Q: The target is a DUF1190 domain-containing protein from Alphaproteobacteria: MRKRAAISVFLVLLSGSAGAQSLRDLRARDAEERALSREAAYTSKICGRAIDASIDWRSAEQWPEKESLAEACDGALGAVETVCRAGRTNIVSSFVCAGDGAGPSLSGTTLRYGASPGRNGYAATLATIGGRD

The starting antibody Fv is: VH: QVQLVQSGAEVKKPGASVKVSCKASGYISADDVINWMRQAPGQGLEWMGWIYLIPSETKYADKFQGRVTFTLDTSISTAYMELSRLRSDDTAVYYCARSNSRRDPLDYWGQGTLVTVSS VL: DVVMTQSPLSLPVTLGQPASISCRSSQSLLNSKQDTLLHWYLQKPGQSPQLLIYKVSNRFSGVPDRFSGSGSGTDFTLKISRVEAEDVGVYYCMQSLKIPLTFGQGTKLEIK

Backbone model:
């Protein structure tokens, strides 16, 4: 659907490349937030409870422009699904997708996954949340 | 438990457009997706694209980009596929099918709609 | 695009005998959540396709246990332990990992 973002045709009364890039950045971020929200909705269904998801955009300032941060966080949500399928549905209530390469951390019920380009977060996240029961 | 009921067969001339409806009954959630496929006579299945139901967002296969439009009327739980500038090789049975997210299989299919394009 | 290749394309089977259908993908179908997104459909004569097996080996609701799926990576198999008359039709494998979603060519199962 990334080509569909080009249908948002208000390519700007702001002239200059900085203005055009700023609007493309906003559309790209909105698309990423929708993608994460859809994945979190699926994870919430598996877990039988709402899991609020967000992207830490400040941590992603150096994230590669052509790579999806939301997709990079899919493996971490997969680990949450695994523990929920095992009946452990109270471990995570909030998920933060970040782009700083820090890996998974759990504080209370907030799981933060600091993604690295090209790495799958499933195994690391499962190790972080899988032993808590 | 989900049923998808499609509109009836259509005969069109080259250059025309066709709009096929797909009415869903049963539960619909935010991650549900309606997929569109077609099957030319004696041939296999070809994916045309999908539309997310809530909020509606579309993706088209590159082959159909620019000729196909998916829309949704949530008030009557009906998805639509419109294919424009029809050619004789667009003659096919068109199917809608549901998946529960982009990762899940196409679990419930409509009965199909034959579109015949002939001069 | 991910290419899905089925064999055989035509499968005559004696009633009550087993049947096996192979599907190969041009790339791994394993996703980041550790699911392998390979599915099997049956299209009976005059009908729309119906889901048989999802994610390699899971039988869909109402599918008889004589149907089973296996495989990993790029090689997958659908097996029918004892073919019945109602199993006649065209079997398709399909991948849902990459856009566009792609189907195998189909395997037409017929009773000899």
């Amino acid at each position: 659907m990334r080509k569909r973002a080009a249908i948002s045709v208000f390519l700007v009364l702001l002239s200059g490349s900085a203005g055009a890039q700023s609007l493309r950045d906003l559309r790209a971020r909105d698309a990423e937030e929708r993608a994460l929200s859809r994945e979190a909705a699926y994870t919430s269904k598996i877990c039988g409870r709402a899991i609020d998801a967000s992207i830490d955009w400040r941590s992603a300032e150096q994230w590669p422009e052509k790579e999806s941060l939301a997709e990079a966080c899919d493996g971490a949500l997969g680990a949450v699904e695994t523990v929920c399928r095992a009946g452990r549905t109270n471990i995570v209530s909030s998920f933060v997708c970040a782009g700083d390469g820090a890996g998974p951390s759990l504080s209370g019920t907030t799981l933060r996954y600091g993604a690295s380009p090209g790495r799958n977060g499933y195994a690391a996240t499962l190790a972080t949340i899988g032993g808590r029961d | 438990q989900v049923q998808l009921v499609q509109s009836g067969a259509e005969v069109k001339k080259p250059g025309a457009s066709v709009k096929v409806s797909c009415k869903a009954s049963g539960y619909i959630s935010a991650d549900d997706v309606i997929n569109w496929m077609r099957q030319a006579p004696g041939q296999g299945l070809e994916w045309m694209g999908w539309i997310y139901l809530i909020p509606s967002e579309t993706k088209y296969a590159d082959k159909f980009q620019g000729r196909v439009t998916f829309t949704l009327d949530t008030s009557i739980s009906t998805a639509y596929m419109e294919l424009s500038r029809l050619r004789s090789d667009d003659t096919a049975v068109y199917y809608c099918a549901r998946s529960n997210s982009r990762r899940d299989p196409l679990d419930y299919w409509g009965q199909g709609t034959l579109v015949t394009v002939s001069s | 695009d991910v290419v899905m290749t089925q064999s055989p394309l035509s499968l005559p089977v004696t009633l009550g005998q087993p049947a096996s259908i192979s599907c190969r993908s041009s790339q791994s179908l394993l996703n980041s959540k550790q699911d392998t997104l390979l599915h099997w459909y049956l299209q009976k004569p005059g009908q729309s396709p119906q889901l048989l097996i999802y994610k390699v080996s899971n039988r869909f609701s109402g599918v008889p246990d004589r149907f089973s799926g296996s495989g990993s990576g790029t090689d997958f198999t659908l097996k029918i332990s004892r073919v019945e008359a109602e199993d006649v039709g065209v079997y398709y494998c399909m991948q849902s990992l990459k856009i566009p979603l792609t189907f195998g060519q189909g395997t037409k199962l017929e009773i000899k």

A: All structures and binding effects here come from computation rather than measurement.

Q: Numbering runs sequentially along each chain, with H: and L: marking the antibody's heavy and light chains and target residues left unprefixed. The first trial is H:Pro55Asp in CDR-H2, where proline has a backbone hydrogen bond with Arg38. Does it compromise predicted binding?

A: No, it's a predicted improvement, and it carries forward. Aspartate forms a salt bridge with Arg38, and that charge pairing probably explains the gain. Elsewhere, H:Asp32 picks up a salt bridge with Lys45.

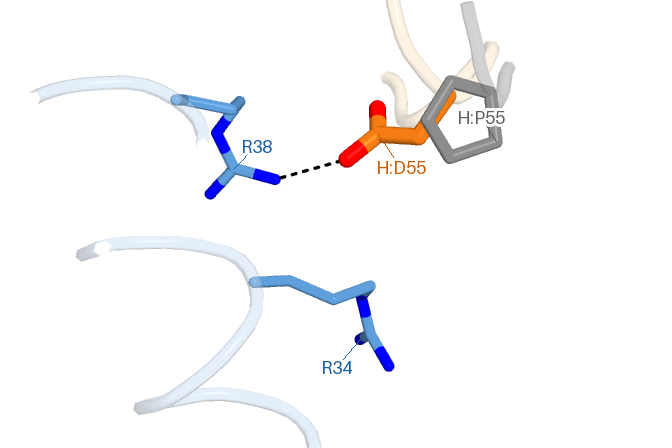
H:Pro55Asp near Arg34 and Arg38, with the old side chain gray, the new one orange and target residues blue. Each close-up shows one of several predicted models, with close polar atoms joined by dashes; some don't hold up in repeat predictions, and the text doesn't count them.

Q: In the same loop, H:Tyr52 rests against Arg38. Is H:Tyr52Gln worth synthesizing for tighter binding?

A: No, it is predicted to bind far worse. The variant has no reliably modelled placement, so its contacts are unknown. Glutamine plausibly cannot replace the broad face that an aromatic ring offers arginine.

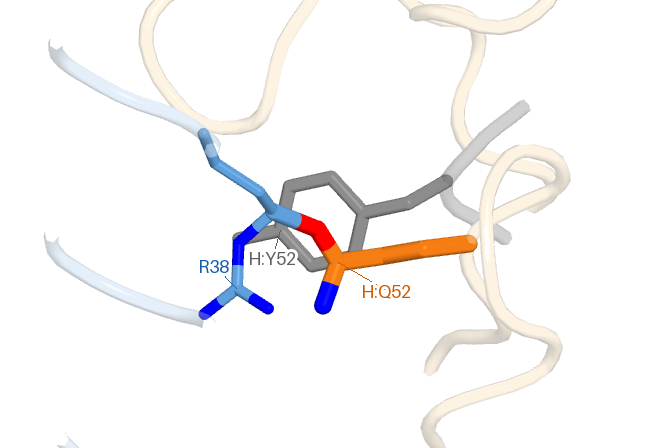
H:Tyr52Gln beside target Arg38.

Q: H:Asp31 in CDR-H1 forms a salt bridge with Lys45. If we make H:Asp31Val, do we lose affinity?

A: No, the prediction is a large gain, and valine joins the best design so far. It nestles against Ala41, Tyr42 and Lys45. This helical patch seems to reward nonpolar contact over charge pairing, and even lysine offers a hydrocarbon stem to lean on.

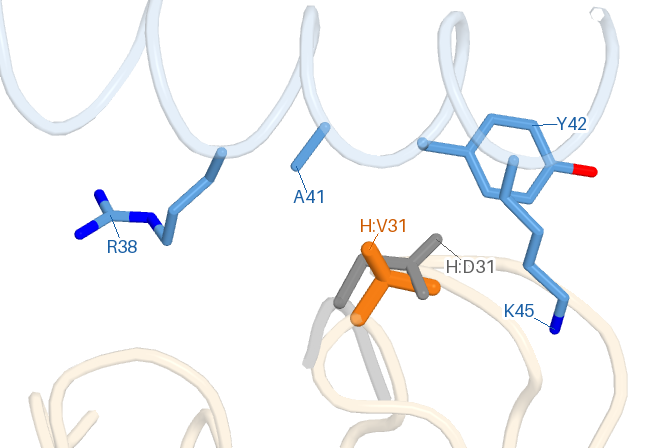
H:Asp31Val among target Arg38, Ala41, Tyr42 and Lys45.

Q: H:Arg102 in CDR-H3 makes salt bridges with Glu39 and Asp74. Is H:Arg102Lys positive, negative or null for affinity?

A: Most likely null, by the prediction, so arginine stays. Lysine only grazes Glu39. Keeping a positive charge near these acids may be enough, even without the direct bridges.

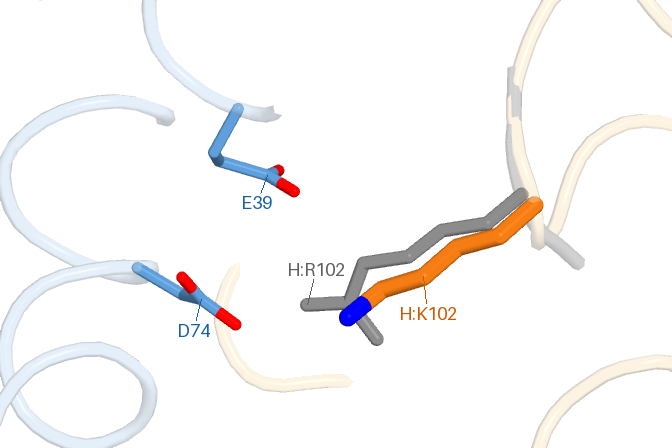
H:Arg102Lys with target Glu39 and Asp74.

Q: H:Val31 now sits against Ala41, Tyr42 and Lys45. Does H:Val31Phe raise, lower or preserve binding?

A: It lowers predicted binding sharply. Phenylalanine still meets Ala41 and Lys45 but loses Tyr42, while H:Asn100 gains a hydrogen bond to Lys45. The ring is probably too bulky to settle where valine fits.

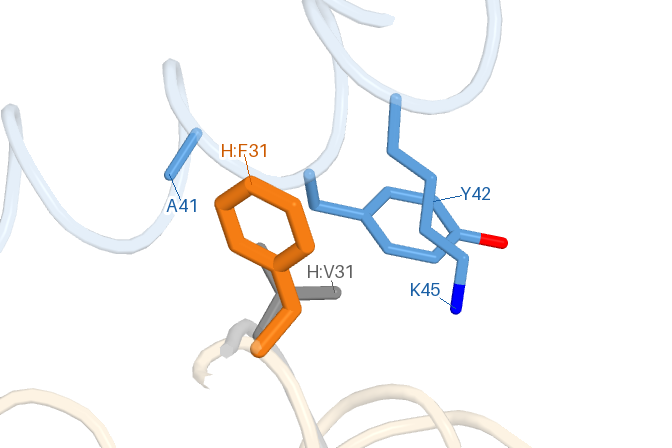
H:Val31Phe beside target Ala41, Tyr42 and Lys45.

Q: Does H:Tyr52Arg, replacing the ring that lies against Arg38, improve complementarity?

A: No, computed binding worsens greatly, and no trustworthy bound arrangement emerges. Repulsion from Arg38 could contribute, but neutral glutamine also fares badly, which points to the lost ring as the shared cause.

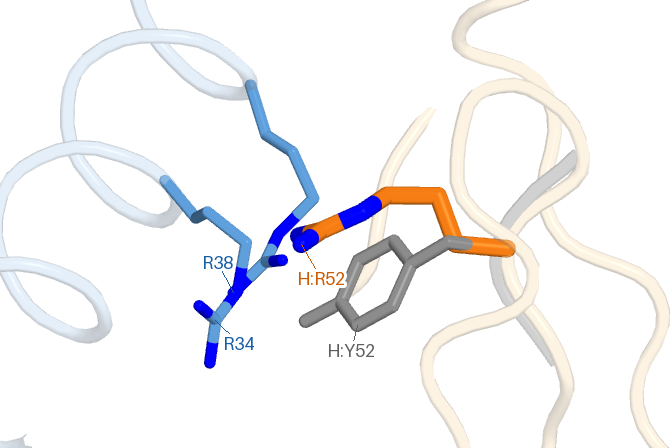
H:Tyr52Arg laid onto the earlier design's pose, with target Arg34 and Arg38.

Q: H:Ile54 in CDR-H2 also leans on Arg38. Does H:Ile54His compromise binding relative to the best design so far?

A: Yes, predicted binding weakens. Histidine gives up that contact and merely brushes Ser37, although H:Asn100 gains a hydrogen bond to Lys45. Isoleucine's nonpolar side chain probably suits the stem of Arg38 better.

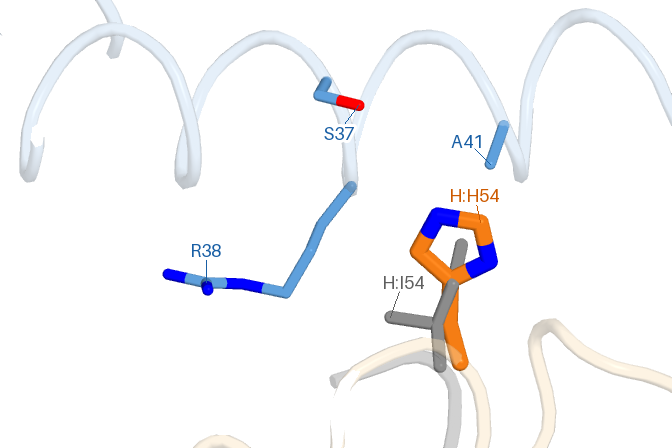
H:Ile54His near target Ser37, Arg38 and Ala41.

Q: H:Asp55Trp replaces the acid paired with Arg38. Is that variant worth making if I want tighter binding?

A: No, it is expected to bind worse. Tryptophan spreads over Arg34, Ser37 and Arg38. Elsewhere, Lys45 gains hydrogen bonds with H:Ser29 and H:Asn100 but lies near the like-charged H:Arg98. The added surface apparently cannot repay the lost salt bridge.

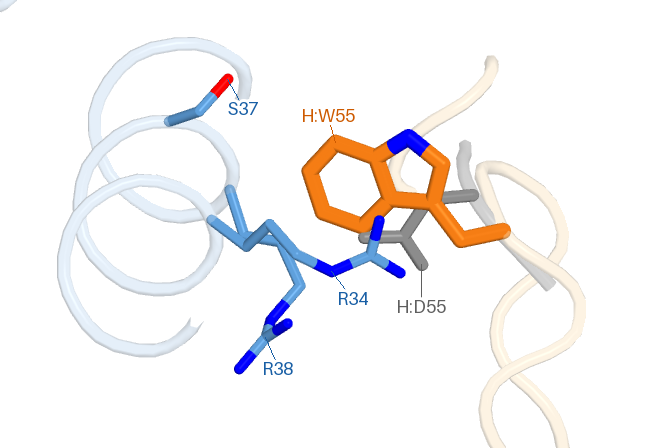
H:Asp55Trp with target Arg34, Ser37 and Arg38.

Q: L:Lys33 in CDR-L1 forms salt bridges with Glu39 and Glu81 and lies along Asp74, Gly78 and Glu81. Does L:Lys33Phe cost affinity?

A: No, predicted affinity is about the same, and lysine stays. Phenylalanine presses against Glu39, Asp74 and Gly78. Meanwhile H:Arg103 gains a salt bridge with Glu81, and both it and H:Asp104 settle against Tyr42. Together these contacts may offset the missing charge.

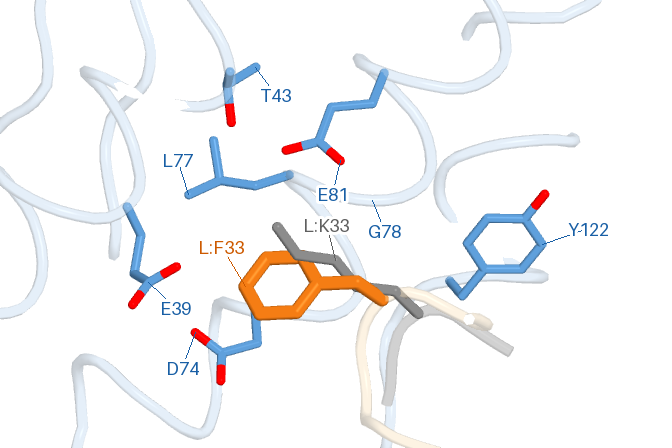
L:Lys33Phe among target residues including Glu39, Asp74, Gly78 and Glu81.

Q: How would you rate H:Asp55Tyr, another substitution of the aspartate bridging to Arg38: positive, negative or null?

A: Most likely negative for predicted affinity. Tyrosine contacts Arg34 and hydrogen-bonds to Ser37, with the same changes around Lys45 as tryptophan brings. Both aromatics forfeit the salt bridge, suggesting that this position prefers negative charge to size.

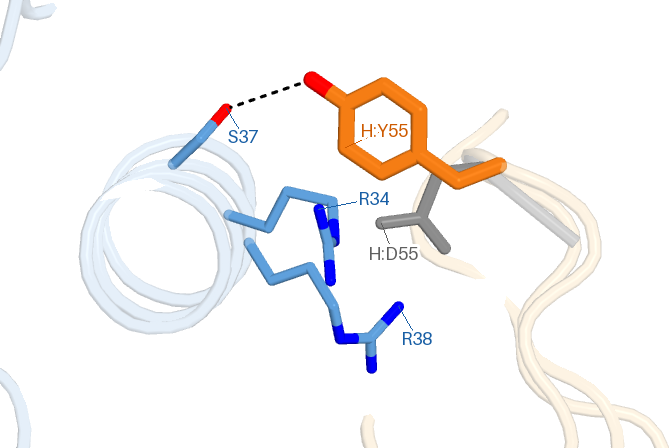
H:Asp55Tyr near target Arg34, Ser37 and Arg38.

Q: L:Lys33Asn removes the lysine linking Glu39 and Glu81. Is binding raised, lowered or preserved?

A: Lowered, in the prediction. Asparagine only skims Asp74, Gly75, Gly78, Glu81 and Tyr122, though H:Arg103 again pairs with Glu81. The short amide seems to supply neither lysine's charge nor phenylalanine's packing.

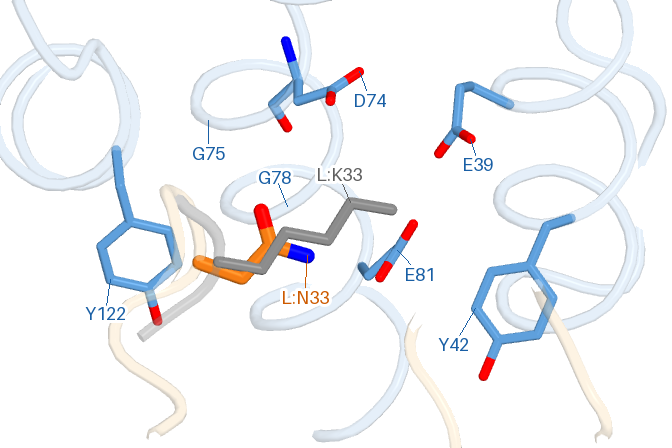
L:Lys33Asn with target residues including Asp74, Gly75, Gly78, Glu81 and Tyr122.

Q: Does L:Lys33His complement that acidic patch better than lysine and its salt bridges?

A: No, modelled binding worsens. Histidine hydrogen-bonds to Glu81 and to the side chain and backbone of Asp74, and rests against Asp74 and Gly78. H:Arg102 adds a salt bridge with Glu71, and L:Ser32 a hydrogen bond to Asp74. Like asparagine, however, histidine misses Glu39, which lysine and phenylalanine both reach, and that may matter more.

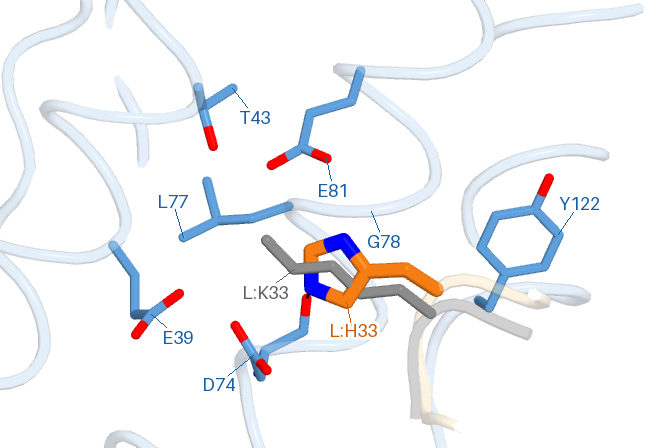
L:Lys33His among target residues including Glu39, Asp74, Gly78 and Glu81.

Q: Next door, L:Gln34 lies against Tyr122. Do we lose affinity with L:Gln34Gly?

A: Yes, predicted affinity falls. Glycine keeps no lasting contact with the target. Losing the side chain against Tyr122 is the likely cost, and a more flexible loop could add to it.

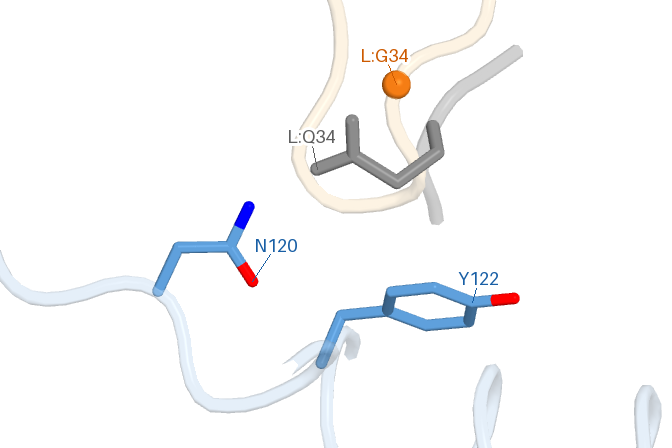
L:Gln34Gly near target Asn120 and Tyr122.

Q: L:Asn31, also in CDR-L1, makes only faint contact with Asn120 in a target loop. Is L:Asn31His positive, negative or null?

A: Most likely negative, as computed. Histidine lightly touches Asp74 and Asn120. Such slight contacts don't explain the loss, though the larger ring may crowd the loop.

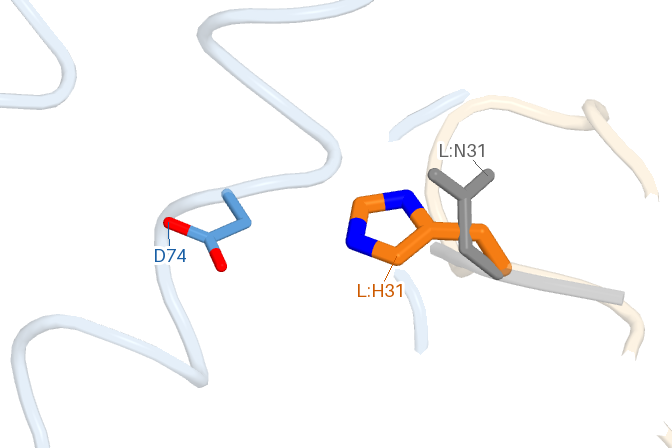
L:Asn31His beside target Asp74.

Q: Does L:Asn31Ser, replacing that same asparagine at the edge of Asn120, raise, lower or preserve binding?

A: It raises predicted binding, and serine enters the best design so far. It too only brushes Asn120, so the contacts offer no explanation. Perhaps a smaller side chain lets its neighbors seat better.

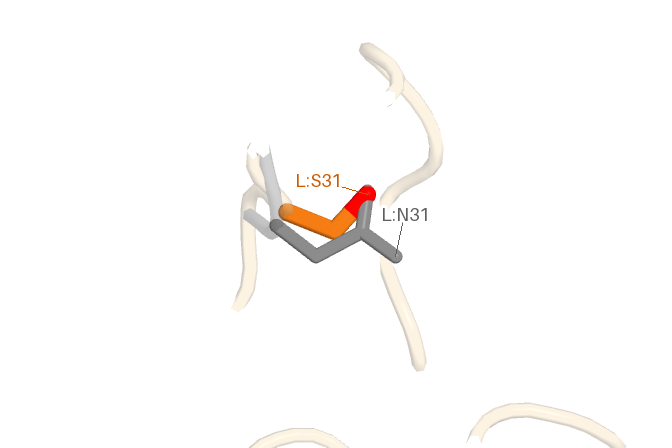
L:Asn31Ser, with no target residue close enough to be drawn.

Q: With L:Ser31 scarcely reaching Asn120, does L:Ser31Arg improve complementarity?

A: No, predicted binding becomes far worse. Arginine forms a salt bridge with Asp74 and a backbone hydrogen bond with Asn120. However, L:Lys33 loses its bridge to Glu39, packing is lost between H:Ser29 and Lys45 and between H:Asp55 and Arg38, and L:Lys55 comes near the like-charged Arg85. Accommodating the long side chain probably disturbs the wider interface.

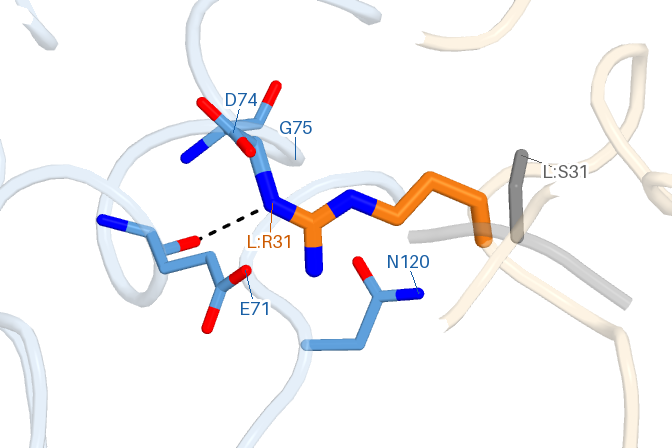
L:Ser31Arg with target Glu71, Asp74, Gly75 and Asn120.

Q: Which design is best overall?

A: The one carrying H:Pro55Asp, H:Asp31Val and L:Asn31Ser. It is predicted to bind far better than the start, and its interface is modelled with confidence. Its sequence is: VH: QVQLVQSGAEVKKPGASVKVSCKASGYISAVDVINWMRQAPGQGLEWMGWIYLIDSETKYADKFQGRVTFTLDTSISTAYMELSRLRSDDTAVYYCARSNSRRDPLDYWGQGTLVTVSS VL: DVVMTQSPLSLPVTLGQPASISCRSSQSLLSSKQDTLLHWYLQKPGQSPQLLIYKVSNRFSGVPDRFSGSGSGTDFTLKISRVEAEDVGVYYCMQSLKIPLTFGQGTKLEIK

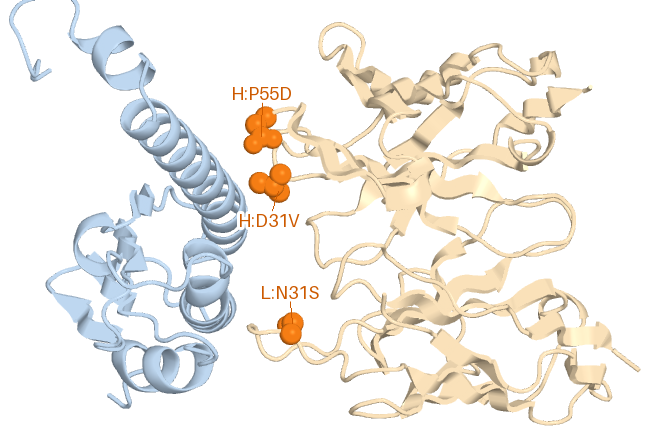
The whole final complex, with the target pale blue, the binder pale orange and side chains that differ from the start as orange spheres.

Q: What does this target want from a binder?

A: The predictions favor matching each patch of a mostly helical surface. Around basic Arg34 and Arg38, that means the acids H:Asp55 and H:Glu57, with aromatic H:Tyr52 and nonpolar H:Ile54 against Arg38. At Ala41, Tyr42 and Lys45, it means a compact hydrophobic residue like H:Val31, while H:Ser101 and H:Asp104 also engage Tyr42.

The acidic patch of Glu39, Asp74 and Glu81 is met by H:Arg102, H:Arg103 and L:Lys33, though lysine is tolerated at H:102 and phenylalanine at L:33. Nearby, the predictions favor a small residue at L:31 and keeping L:Gln34 against Tyr122.

They argue against bulk at H:31 or L:31, aromatics at H:55, histidine at H:54, shorter polar residues at L:33 and losing the ring at H:52. A new salt bridge or hydrogen bond should always be weighed against the contacts it displaces.